A methionine on a loop was the most distinctive residue of this site, surrounded by side chains from a nanobody's framework and binding loops. It belonged to our target, the bacterial dihydrolipoamide succinyltransferase (E2) component of the 2-oxoglutarate dehydrogenase complex.

Here is the target: MKIKLKLPRYGMNMEEATIVKWHKQPGDAIKEGDPLYEMETEKVTQVVEAPGDGTMIEILVEEDGIAEVGQAVCVVESA

And here is the starting nanobody: QVQLQESGGGLVQAGGSLRLSCAASGNIDRNSVLGWYRQAPGKEREFVAGILRGITDYADSVKGRFTISRDNAKNTVYLQMNSLKPEDTAVYYCAAALVYERDIYWGQGTQVTVSS

The two are predicted to dock like this:
Amino acid sequence: MKIKLKLPRYGMNMEEATIVKWHKQPGDAIKEGDPLYEMETEKVTQVVEAPGDGTMIEILVEEDGIAEVGQAVCVVESA
Amino acid sequence: QVQLQESGGGLVQAGGSLRLSCAASGNIDRNSVLGWYRQAPGKEREFVAGILRGITDYADSVKGRFTISRDNAKNTVYLQMNSLKPEDTAVYYCAAALVYERDIYWGQGTQVTVSS
């Protein structure tokens, strides 16, 4: 089952973040808790972890791209 | 759906204290951000304080005077307002932001009036 993973909010004033690094590429296996990507907000970089097992299918927001809270940033196939 | 109900507003003299409460219900969990905004007449609504998993954030204008806290078991957020000034006079809105939603849920607001 393919699922779009969305950019999570980490604060009330957070509207968007820059994806600064992908830790998974299309075709890569994913385990729950694996780092998926790093996003940069005002002053901090946050590692976003995989919510479950699966496979990376597609990156929708590339490195240095900006995504809004709730915007889909990748597609995964769940196990 | 998220429902927010504020209480605790009123009239207070400068230098006084008030404690606002907001009961949150509906699709709210520990990963939701709860907080307070305020809007004075003729001004835009401005951020006052927010809390997520024990981590707090404050507007510069209220740091050291206001304290936000949260009871996750009751889904209730509090704003302790000390050393109040006339410029703190505003309608105070409880706010909730879900982890994957851009939109903020708002309460109806409670009036705080600080007289000199």

Numbering runs sequentially along each chain, without an antibody scheme. Every structure and binding change you will see was computed, and none was confirmed by measurement.

That methionine, target M12, initially lay against binder V33, Y37, F47 and A95. In the binder's CDR2, L52 met target Y10, while CDR3 ran along target K6 to R9 and reached E68 and V69. This design was the current lead at the outset.

## Trial 1: Y100T/R102Y

Upon Y100T/R102Y, the complex was predicted to form less readily. In CDR3, Y100 had rested on target K6, L7 and P8, while R102 had made a salt bridge with target E68. The variant could not be placed reliably, so we cannot say which contacts survived.

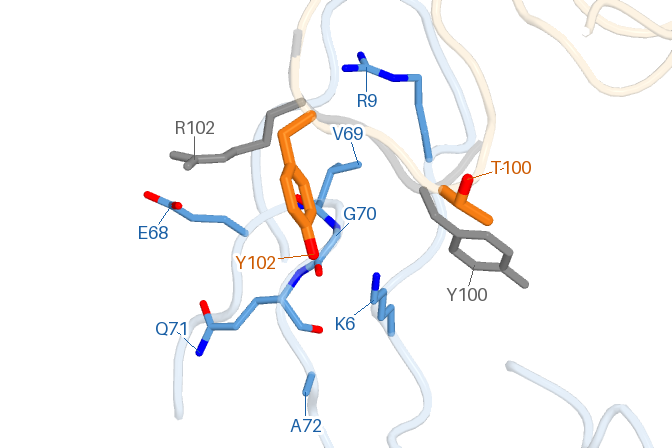
Y100T/R102Y is overlaid on the earlier pose near target K6, R9 and E68, with old side chains gray, new ones orange and target residues blue. In every panel, a dashed line is a polar contact in that particular model; only those that persist from model to model count as bonds in the text.

## Trial 2: G35L/R102I

Against the current lead, G35L/R102I was computed to be worse. G35 in CDR1 had only grazed target M12. Leucine may have crowded it, and isoleucine could not replace binder R102's charge, but the modelled arrangement was too uncertain to support either explanation.

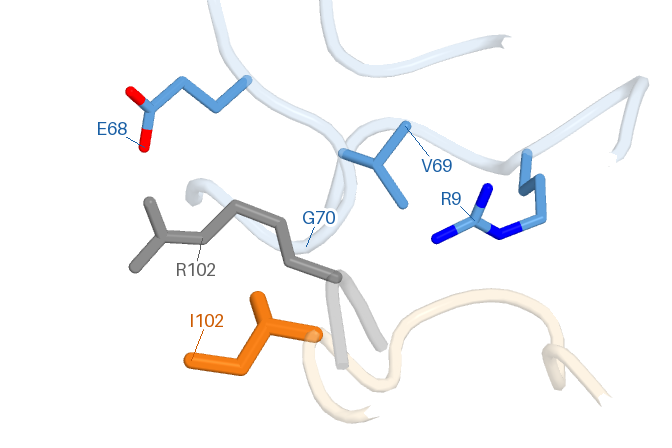
R102I is overlaid on the earlier pose beside target R9, E68 and V69.

## Trial 3: G54R

With G54R applied, predicted binding was about the same. Neither glycine nor arginine at this CDR2 position kept a steady hold on the target, and the current lead stayed.

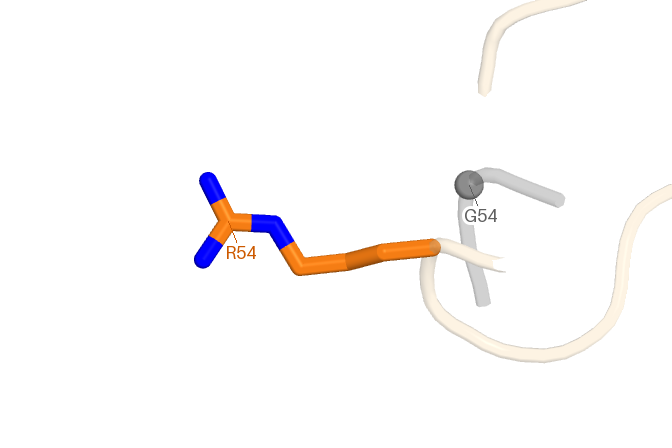
G54R is shown with no target residue close enough to draw.

## Trial 4: R102S/I104V

When R102S/I104V was introduced, the modelled complex was weaker. Both CDR3 side chains shrank, removing the charge that had paired with target E68 and trimming a residue that had brushed target M12. No dependable pose emerged to separate their effects.

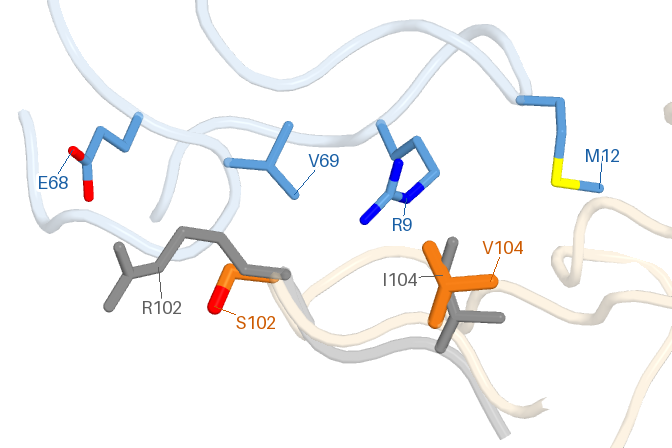
R102S/I104V is shown with target R9, M12, E68 and V69.

## Trial 5: L52P/Y100L

Upon L52P/Y100L, the complex was expected to form less readily. The binder gave up both its leucine against target Y10 and its aromatic ring along target K6 to P8. Proline may also have constrained CDR2, though the variant's placement was uncertain.

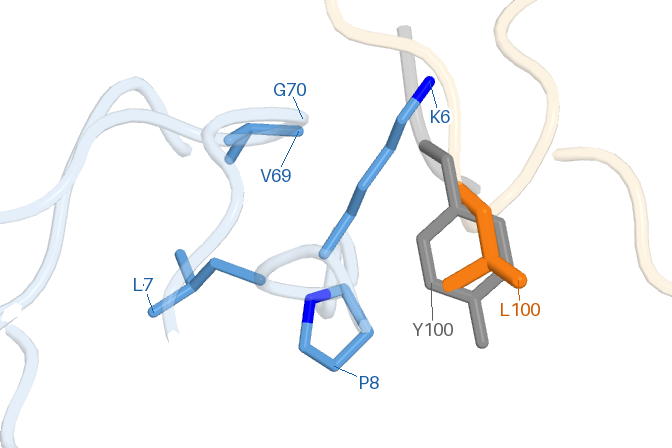
Y100L is shown beside target K6, L7 and P8.

## Trial 6: V33S/L52F

Compared with the current lead, V33S/L52F was computed to be roughly equivalent. In CDR1, serine kept valine's contact with target M12 but let go of R9 and G11. Binder F52 covered target Y10 and G11, and binder A97 gained target M12. Gains and losses may have cancelled, and neither substitution was kept.

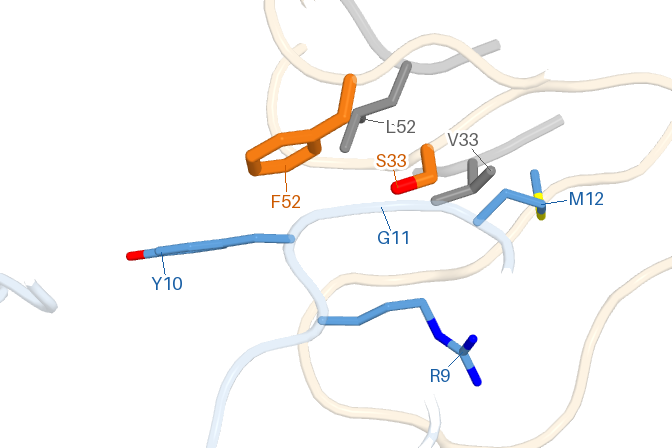
V33S/L52F is shown along target R9 to M12.

## Trial 7: V33A/V99L

With V33A/V99L applied, predicted binding was enhanced. Binder A33 touched only target M12, while L99 retained valine's packing on target P8 and its backbone hydrogen bond with R9. Nearby in CDR3, A97 reached target M12 and L98 gained a backbone hydrogen bond to target R9. The loop may have settled more snugly, though neither substitution alone can be credited. This became the current lead.

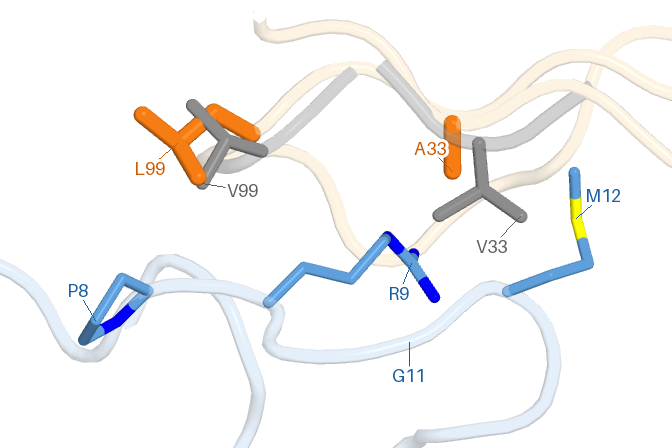
V33A/V99L is shown with target P8, R9, G11 and M12.

## Trial 8: G54R/A97G

When G54R/A97G was introduced, the modelled complex was tighter. Binder R54 still had no steady partner, and G97 largely gave up alanine's packing on target R9 and M12. However, binder I104 now packed against target M12, and binder R102 against target E15. Since G54R alone had been neutral on an earlier design, removing the methyl group may have helped CDR3 fit. Both substitutions were carried forward.

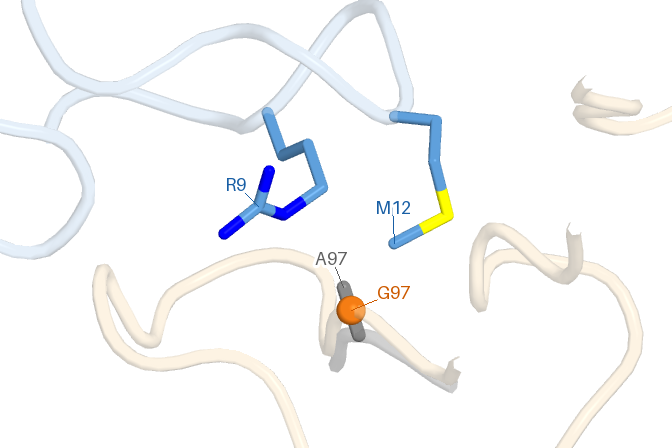
A97G is shown beside target R9 and M12.

## Trial 9: D57F

Upon D57F, the complex was predicted to form less readily. This CDR2 aspartate had lacked a steady contact, whereas phenylalanine reached target G11. Binder R102 also gained target V69, but binder Y37 lost a hydrogen bond to target N13, and binder I104 came off target M12. The ring apparently cost more around the methionine than it earned.

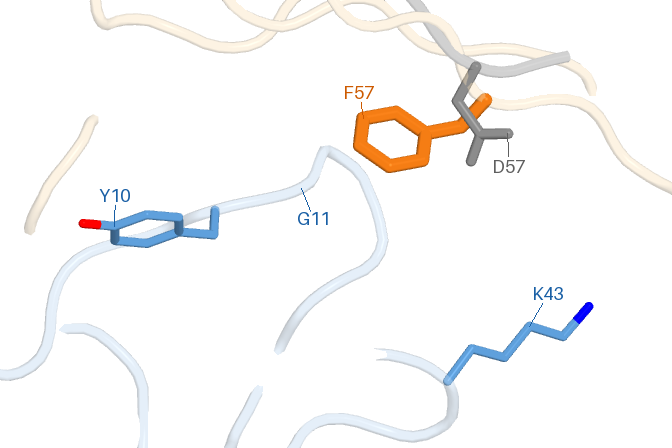
D57F is shown with target Y10, G11 and K43.

## Trial 10: L52Y

Set against the current lead, L52Y was computed to be worse. Tyrosine extended leucine's contact with target Y10 to G11, and binder A33 and L99 gained packing too. Yet binder Y37 lost its bond to target N13, and binder R102 left target E15. Extra bulk may again have disturbed the fit elsewhere.

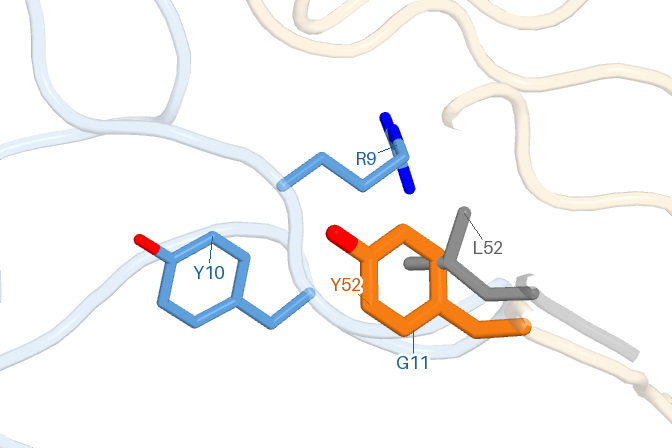
L52Y is shown beside target R9, Y10 and G11.

## Trial 11: L52G

With L52G applied, binding was predicted to improve. Glycine scarcely touched target Y10, where leucine had packed, but binder R53 and R54 both gained backbone hydrogen bonds to that tyrosine's backbone. Binder A33 regained target R9, although binder L98 lost its bond there and binder R102 left target E15. Removing the side chain probably let the two backbones approach and pair. This became the current lead.

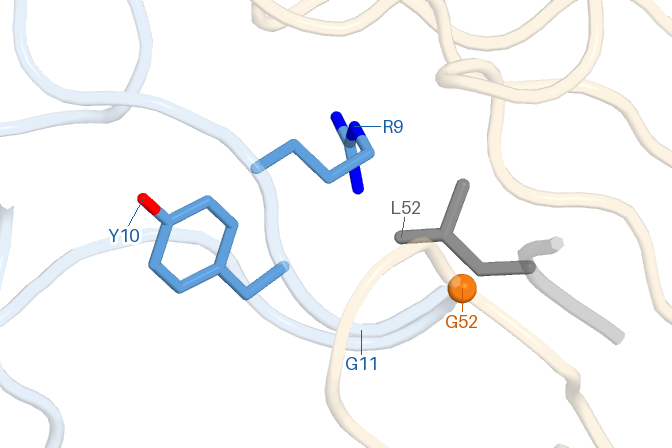
L52G is shown beside target R9, Y10 and G11.

## Trial 12: A33Q

When A33Q was introduced, the modelled complex was far weaker. Glutamine kept alanine's contacts with target R9 and M12, added G11, and hydrogen-bonded to the M12 backbone. But binder R53 and R54 both lost their backbone bonds to target Y10, suggesting that the longer side chain propped CDR2 away.

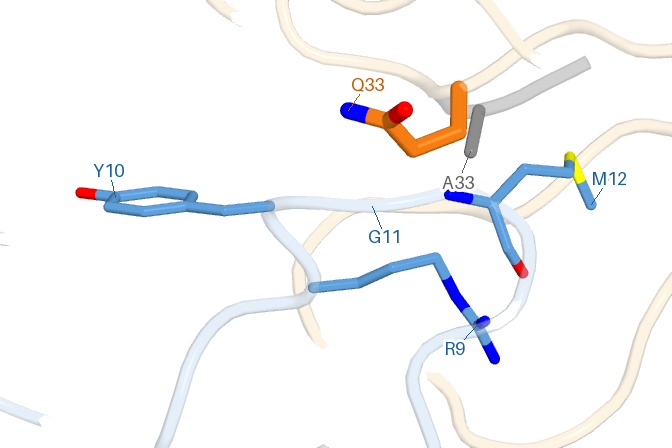
A33Q is shown along target R9 to M12.

## Trial 13: R54K/A96I

Upon R54K/A96I, the complex was expected to form less readily. Binder R54 had by now formed a salt bridge with target E49. Lysine lost it, while keeping target Y10 and reaching Q46 and the V47 backbone. In CDR3, position 96 still only skimmed target M12, but neighbouring A95 lost its packing there. Either loss could have mattered.

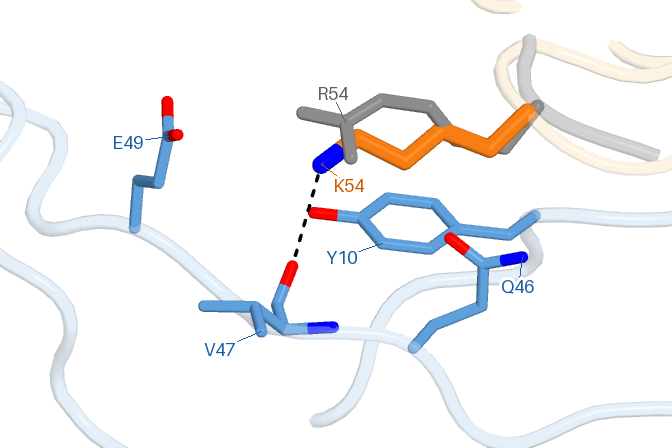
R54K is shown with target Y10, Q46, V47 and E49.

## Trial 14: R102H

Relative to the current lead, R102H was computed to be about equal. Histidine preserved the backbone hydrogen bond to target R9 and the packing on E68, without the salt bridge. That bridge therefore seemed dispensable here, though the current lead kept its arginine.

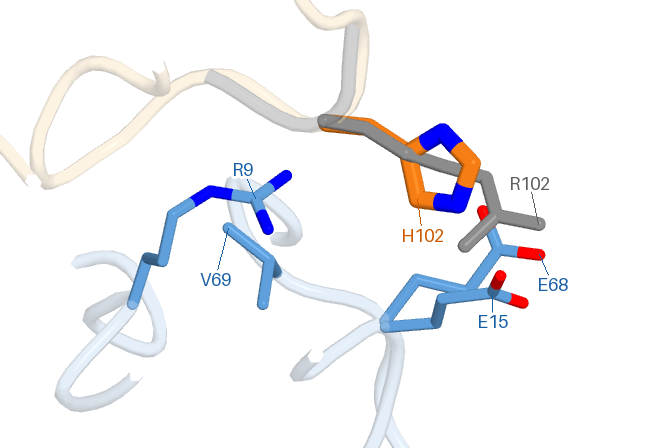
R102H is shown with target R9, E15, E68 and V69.

## Trial 15: R53I/L99G

With R53I/L99G applied, predicted binding fell sharply. Binder I53 still touched target Y10 but lacked arginine's backbone bond. Binder G99 did the reverse, keeping its backbone bond with target R9 but shedding leucine's packing on P8 and Y10. Binder A95 also left target M12. The damage spanned two loops and could not be assigned to one substitution.

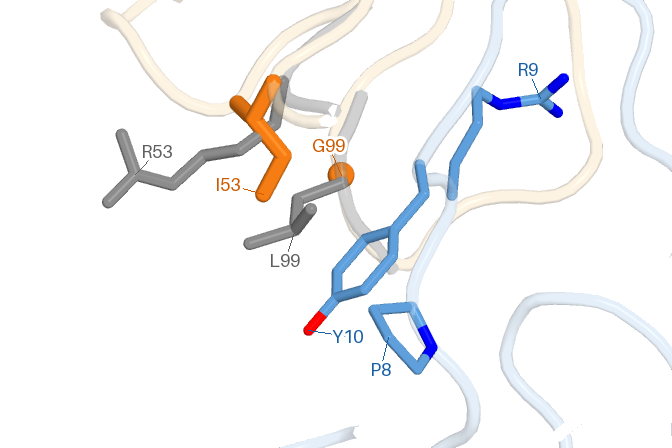
R53I/L99G is shown with target P8, R9 and Y10.

## Trial 16: G97S/L98K

When G97S/L98K was introduced, the modelled complex was weaker. Binder S97 gained packing and a hydrogen bond with target R9, which position 98 only grazed before and after. These contacts did not explain the result, although lysine near that arginine might have been repelled.

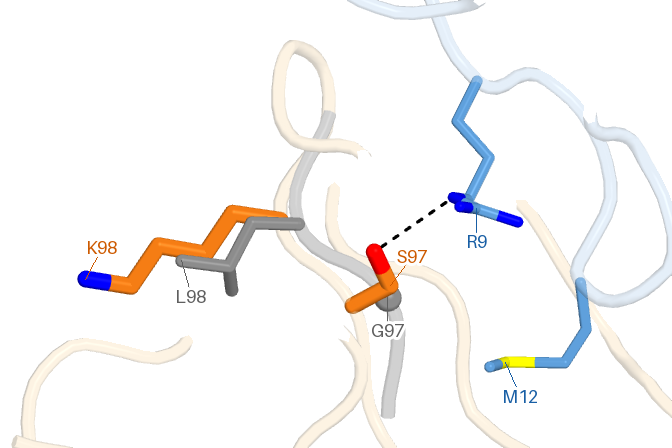
G97S/L98K is shown beside target R9 and M12.

## The design as a whole

The best design came from trial 11 and carried V33A/L52G/G54R/A97G/V99L. It was predicted to bind far better than the start, with moderate confidence in its interface.

Here is its sequence: QVQLQESGGGLVQAGGSLRLSCAASGNIDRNSALGWYRQAPGKEREFVAGIGRRITDYADSVKGRFTISRDNAKNTVYLQMNSLKPEDTAVYYCAAGLLYERDIYWGQGTQVTVSS

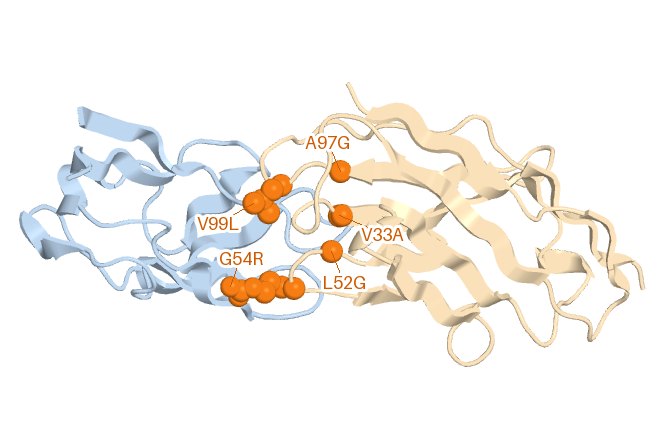
The whole final complex is shown with the target pale blue, the binder pale orange and side chains that differ from the start as orange spheres.

So what did this target want? Around target M12, the predictions favored a hydrophobic cradle of binder A33, Y37, F47, A95 and I104. Along target K6 to Y10, they favored backbone hydrogen bonds from CDR3, backed by substantial side chains such as L99 and Y100. At binder 102, facing target E68, arginine and histidine served about equally.

In CDR2, they favored glycine at 52, with the backbones of R53, R54 and I55 bonded to target Y10. Salt bridges flanked that pairing, from binder R54 to target E49 and from binder D57 to target K43, although binder K63 placed a like charge near the latter.

The clearest things to avoid in the binder were glutamine at 33, tyrosine at 52 and phenylalanine at 57, each of which added contacts yet weakened predicted binding. The predictions favored small residues at 33, 52 and probably 97, apparently leaving room for the binder's loops to close on the target's.